Target, a pectinesterase inhibitor domain-containing protein from Myroides: MRLLTIFFLCISISALADQNKKPCNKAYENLDIALLNFDKAYNTDHSRDLRNFTRKAKNALLKAMNALEDCGCQDALSAALDGAIETKKVMKATNFEDALYYLSVSRGYTEEAMSYLTDCILEFEIRYEAKVFDTIAPVKKVLLAPDIIEEKPPNPQ

Starting minibinder, 89 residues: MTFAARRLTREERRQLRRARSVLRHLAAMGGREPSEVEKEGARETVRFLYRLAGEPPPESPEALLRKAFALARDPEFDRILEELLRRSA

A model of the two together, with the target as the first chain:
Amino acid sequence: MRLLTIFFLCISISALADQNKKPCNKAYENLDIALLNFDKAYNTDHSRDLRNFTRKAKNALLKAMNALEDCGCQDALSAALDGAIETKKVMKATNFEDALYYLSVSRGYTEEAMSYLTDCILEFEIRYEAKVFDTIAPVKKVLLAPDIIEEKPPNPQ
Amino acid sequence: MTFAARRLTREERRQLRRARSVLRHLAAMGGREPSEVEKEGARETVRFLYRLAGEPPPESPEALLRKAFALARDPEFDRILEELLRRSA
Repeated sequence: MRLLTIFFLCISISALADQNKKPCNKAYENLDIALLNFDKAYNTDHSRDLRNFTRKAKNALLKAMNALEDCGCQDALSAALDGAIETKKVMKATNFEDALYYLSVSRGYTEEAMSYLTDCILEFEIRYEAKVFDTIAPVKKVLLAPDIIEEKPPNPQ
Repeated sequence: MTFAARRLTREERRQLRRARSVLRHLAAMGGREPSEVEKEGARETVRFLYRLAGEPPPESPEALLRKAFALARDPEFDRILEELLRRSA
């Protein structure tokens, strides 16, 4: 009884969540399109192509934001907005390197939106797993590690 | 040990995602000289990471920049940031 009942409830919950989360799935698809286009933009060596792919990523972000509003995932919506705002800096950048910098920031915010959306869709399962870890100590350990062999910033030619 | 456990705020997660993207960008630059925007982004990223860890950041702009590129070139650090972002909801 207990194991079979739990199994049925898990299946039913997943099916119901899928039906009730159609806007969330649409948001996921458009965030994925945005990330694909950000990656294409980042890997080009031409300013025209960079701008074209960034525009495609922005358009996908705007579609994702509309879907996120309907999905009710406000943290993902906020992150997607930050990503879209940052694309304006890409389009206004005065040189290619600055454009790539702003593009990487836009991509990071879009990745955050995807992470929040994934949590929103799988809220039941992901929240229970995430609360078991001390997550800061590894960052602190690397930051405090002594520099070995004078780690200098690169001096590009 | 468990005292160090904490949940990241929304703003901290946003800044951490930005930090990871900046470091990945610095790693992708190759050997070229960073622009002033890239240098300031790198320094801001290191300041944020130290404050997140509860430690005072290096004071000199040069030390911040050196640390940013050292972190960017450390693939294990990227995995640590990714894991932190995945598990800190």

The site is largely helical. The binder's first helix lies along a target surface bearing acidic residues (Asp75, Asp82, Glu111, Glu112) and tyrosines (Tyr42, Tyr101, Tyr109, Tyr116). Its other helices meet a mostly nonpolar stretch of the target, from Thr135 to Leu144.

All structures and outcomes here are computed rather than measured. Each round mutates the reference, the best binder so far.

Problem 1. Binder Arg7, in a loop, has no steady partner, while His25, in the first helix, hydrogen-bonds to target Tyr42 and rests against Leu100, Tyr101 and Ser104. How does Arg7→Glu + His25→Arg look for binding?

Solution. Poor; predicted binding deteriorates, and the start remains the reference. The variant cannot be placed reliably, so its contacts offer no explanation.

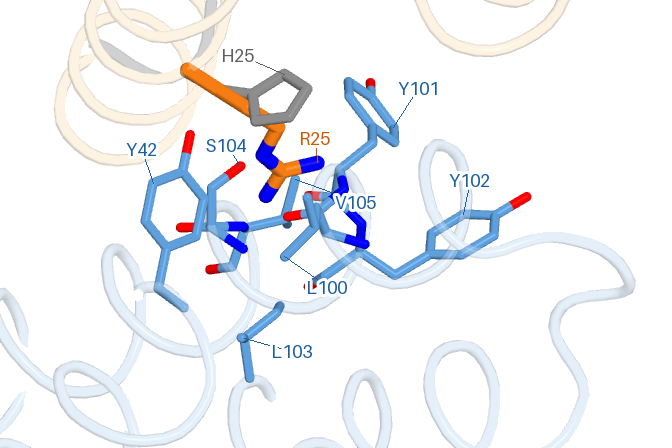
His25→Arg overlaid on the reference pose near target Tyr42 and Tyr101, with the old side chain gray, the new orange and target residues blue. These views use one predicted model apiece and draw its polar contacts as dashes; the text counts only contacts that most of the models share.

Problem 2. Binder Phe77, in the fourth helix, lies against target Val139 and Val142, and Arg7 is still unengaged. What is the binding consequence of Arg7→Gly + Phe77→Val?

Solution. Enhanced binding is predicted, making this the reference. Val77 keeps target Val142, Gly7 has no steady partner, and binder Ala4 gains target Phe133. A smaller side chain or a more flexible loop may help, but neither is tested alone.

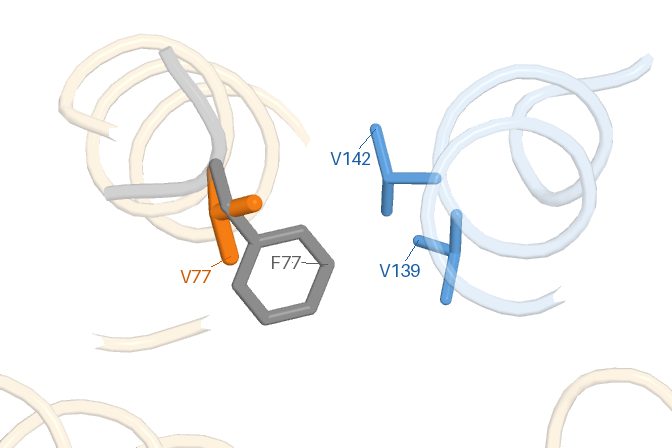
Phe77→Val beside target Val139 and Val142.

Problem 3. Binder loop residue Ala4 touches target Phe133 and Asp134, sharing a backbone hydrogen bond with Phe133. Binder Glu38, in the second helix, meets target Tyr101. Would Ala4→Glu + Glu38→Tyr be expected to raise or lower binding?

Solution. Lower it sharply, by prediction, so the reference stays. No reliable pose emerges to show which mutation is responsible.

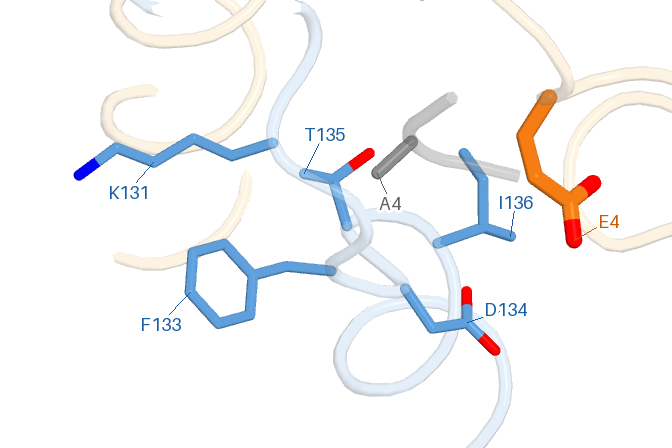
Ala4→Glu overlaid on the reference pose near target Phe133 and Asp134.

Problem 4. Binder Arg17, in the first helix, rests on target Gly108 and Glu112. How does Arg17→Phe look?

Solution. Very promising: predicted binding improves greatly, and this becomes the reference. Phe17 lies against target Glu111, Glu112 and Ser115. The binder shifts, gaining a hydrogen bond from Arg18 to target Tyr101 but losing Arg24's salt bridge to target Glu111, among other changes. The ring probably suits this acidic patch by covering the glutamates' nonpolar stems.

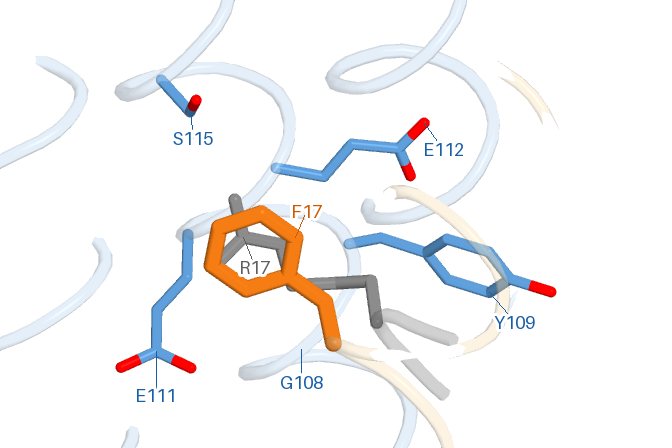
Arg17→Phe among target Gly108, Glu111, Glu112 and Ser115.

Problem 5. Binder Arg13, in the first helix, hydrogen-bonds to target Ser115 and forms a salt bridge with Asp119. Arg87, near the binder's end, has no lasting contact. What does Arg13→His + Arg87→Ala do to binding?

Solution. Predicted binding is essentially unaltered, and the reference stays. Both new residues only graze the target, while the backbone of binder Ser88 bonds to target Arg127. Arg13's polar contacts seem dispensable or compensated.

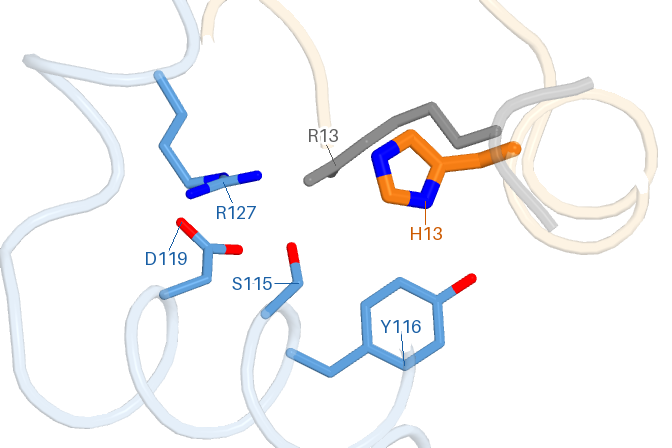
Arg13→His near target Ser115, Tyr116 and Asp119.

Problem 6. Binder loop residue Ala5 brushes target Phe133, and His25 still bonds to target Tyr42. Should Ala5→Val + His25→Met raise or lower binding?

Solution. It is expected to lower it, so neither mutation is kept. The binder shifts and Val5 meets target Val132. Met25 touches target Tyr42, Tyr101 and Ser104 without a hydrogen bond. Losing that bond may matter, though the paired mutation clouds the cause.

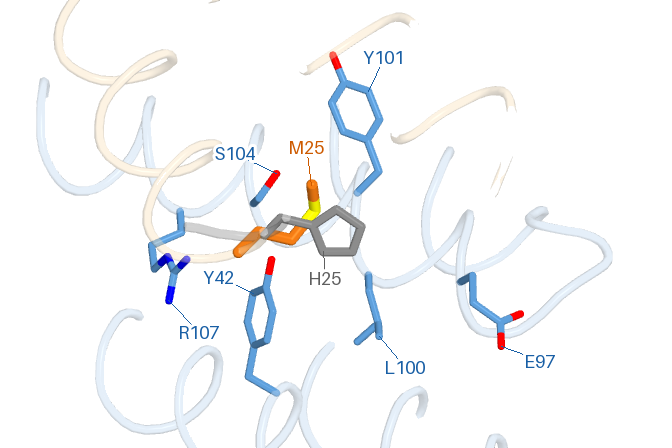
His25→Met near target Tyr42, Tyr101 and Ser104.

Problem 7. Binder Leu52, in the second helix, grazes target Val139, and Lys67, in the third, leans on target Leu143. How does Leu52→Ala + Lys67→Thr look?

Solution. Poor; modelled binding weakens, and the reference holds. The pose moves, and neither shorter side chain keeps a steady contact, which suggests poorer coverage of the nonpolar stretch.

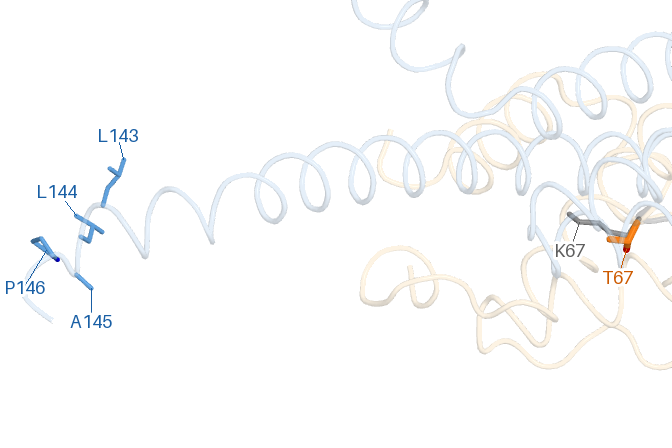
Lys67→Thr beside target Leu143 and Leu144.

Problem 8. Binder Ala4 now has no steady partner, while Phe17 covers target Glu111, Glu112 and Ser115. What follows from Ala4→Arg + Phe17→Arg?

Solution. Greatly reduced binding is predicted, and the pair is dropped. Arg4 only skims the target, while Arg17, in a shifted pose, forms a salt bridge with target Glu111 and binder Arg20 loses its own. Together with round 4, this suggests that the ring is worth more here than a complementary charge.

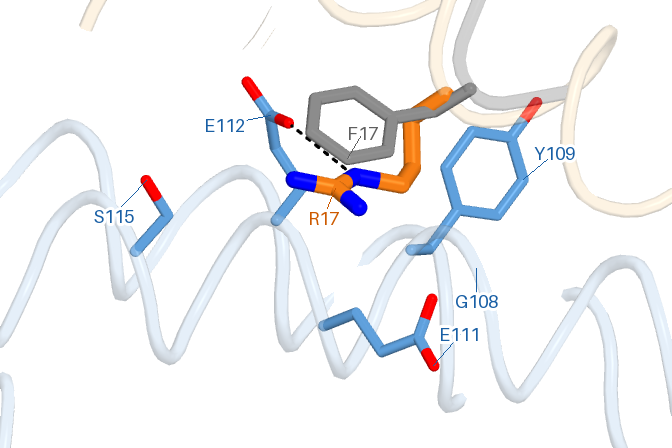
Phe17→Arg among target Gly108, Glu111 and Glu112.

Problem 9. Binder Arg10, in the first helix, forms a salt bridge with target Asp75 and contacts Tyr116; His25 bonds to target Tyr42. Would Arg10→Met + His25→Asp raise or lower binding?

Solution. A steep fall is predicted, leaving the reference in place. Removing a positive charge and adding a negative one may suit this acidic surface badly, but there is no trustworthy pose to confirm it.

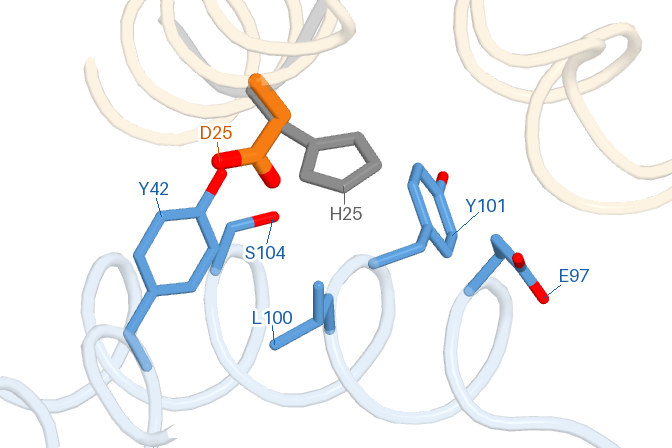
His25→Asp overlaid on the reference pose near target Tyr42 and Glu97.

Problem 10. Binder Arg10 again starts against target Asp75 and Tyr116. How does Arg10→Lys look?

Solution. Unremarkable, with predicted binding about the same and the reference retained. Lys10 loses target Tyr116 but keeps the salt bridge to Asp75, so charge probably matters more than arginine's shape.

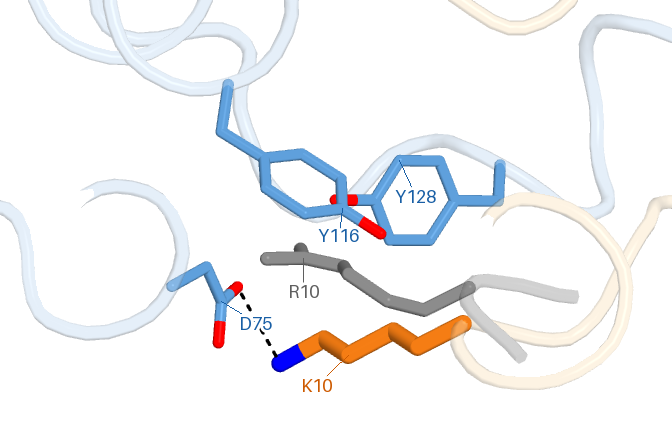
Arg10→Lys near target Asp75 and Tyr116.

Problem 11. Binder His25 sits among target Tyr42, Leu100, Tyr101 and Ser104. What is the consequence of His25→Ser?

Solution. Computed binding is roughly unaltered, and histidine stays. Ser25 hydrogen-bonds to target Arg107 and, through its backbone, to Tyr42, while binder Ser21 also bonds to target Arg107. These links may offset the lost packing.

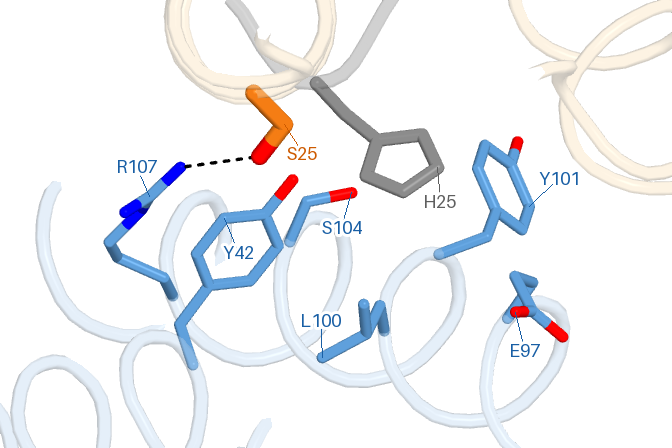
His25→Ser near target Tyr42 and Arg107.

Problem 12. Binder Asp74, in the loop before the fourth helix, lightly touches target Ile148. Should Asp74→Phe raise or lower binding?

Solution. Lower it, according to the prediction, so aspartate is retained. Phe74 finds no steady partner, although binder Leu8 gains target Val132. The contacts do not explain the decline.

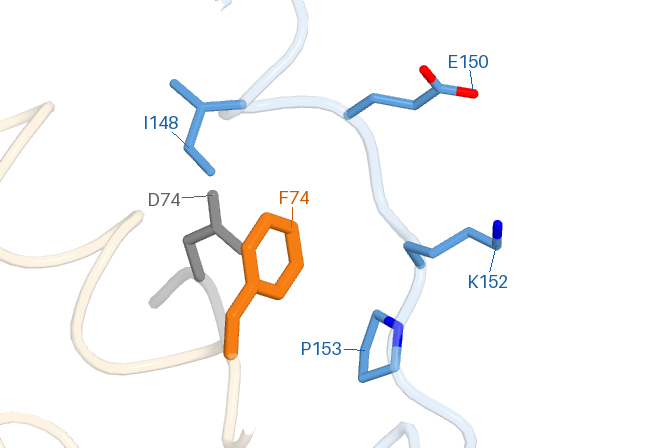
Asp74→Phe with target Ile148 and Lys152.

Problem 13. Binder Gly7 brushes target Phe133, and Ser35, in the loop after the first helix, hydrogen-bonds to target Asp98. How does Gly7→Arg + Ser35→Thr look?

Solution. Promising: predicted binding improves, and both mutations enter the reference. Thr35 keeps the bond and also presses against target Asp98. Arg7 has no steady partner, but its neighbor Leu8 meets target Val132. Threonine's extra methyl group plausibly helps, though its effect is not isolated.

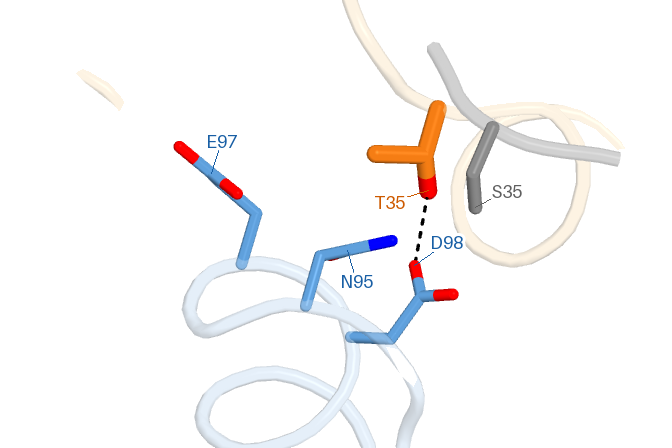
Ser35→Thr near target Asn95, Glu97 and Asp98.

Problem 14. Binder Arg10 pairs with target Asp75, while Arg87 skims target Tyr128, Lys131 and Thr135. What does Arg10→Glu + Arg87→Glu do to binding?

Solution. Reduced binding is predicted, and neither mutation is kept. Glu87 just reaches target Tyr128, and Glu10 puts a negative charge beside target Asp75. Repulsion in place of a salt bridge is a likely contributor.

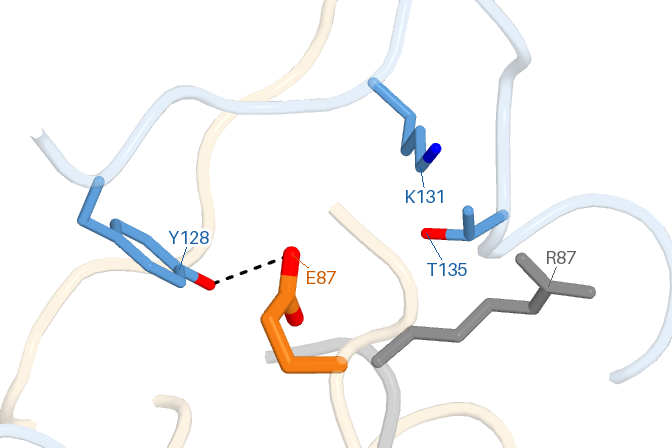
Arg87→Glu near target Tyr128, Lys131 and Thr135.

Problem 15. Binder Arg14, in the first helix, forms a salt bridge with target Asp82, hydrogen-bonds to Tyr109 and touches Glu112. Binder Leu81, in the fourth, grazes target Val139. Would Arg14→Asn + Leu81→Gln raise or lower binding?

Solution. It is expected to lower it greatly, and the reference stands. Asn14 hydrogen-bonds to target Glu112 and Tyr116, while Gln81 has no steady contact. The new bonds may not repay the lost salt bridge, and replacing leucine with a polar residue could also cost something.

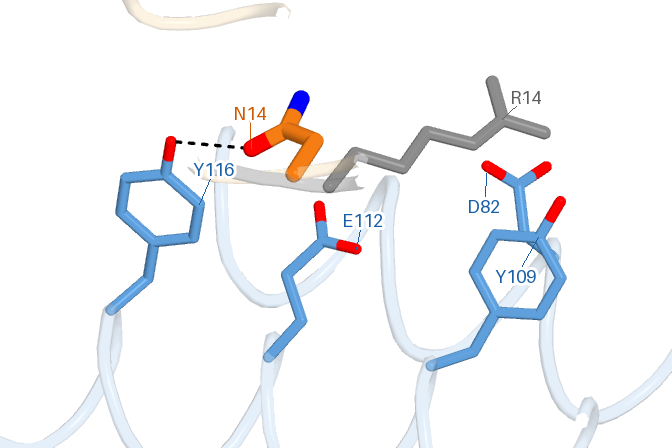
Arg14→Asn among target Asp82, Tyr109, Glu112 and Tyr116.

The best design comes from round 13. It differs from the start by Arg17→Phe + Ser35→Thr + Phe77→Val and is predicted to bind far better, with a confidently modelled interface.

Its sequence: MTFAARRLTREERRQLFRARSVLRHLAAMGGREPTEVEKEGARETVRFLYRLAGEPPPESPEALLRKAFALARDPEVDRILEELLRRSA

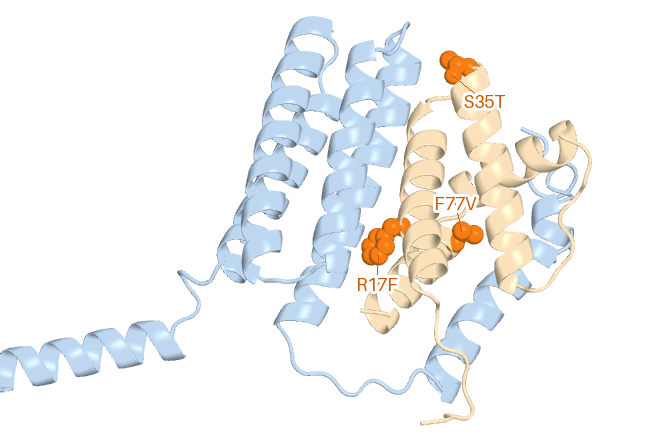
The final complex, with the target pale blue, the binder pale orange and side chains that differ from the start as orange spheres.

Against this target, the predictions favor a first helix that combines aromatic packing with well-placed positive charge. The clearest preference is phenylalanine over arginine at binder position 17, against target Glu111, Glu112 and Ser115. Position 10 accepts arginine or lysine opposite target Asp75, and position 25 accepts histidine or serine, both hydrogen-bonding to target Tyr42.

Paired mutations give less certain support to binder Arg14 facing target Asp82, Thr35 on target Asp98 and Val77 on target Val142. They also favor keeping binder Leu52, Lys67 and Leu81 along the target's nonpolar stretch. The predictions discourage acidic residues at binder positions 10 and 25, and arginine or methionine at 25, though these were tried only in pairs. Phenylalanine at position 74, where it finds nothing to hold, is disfavored on its own.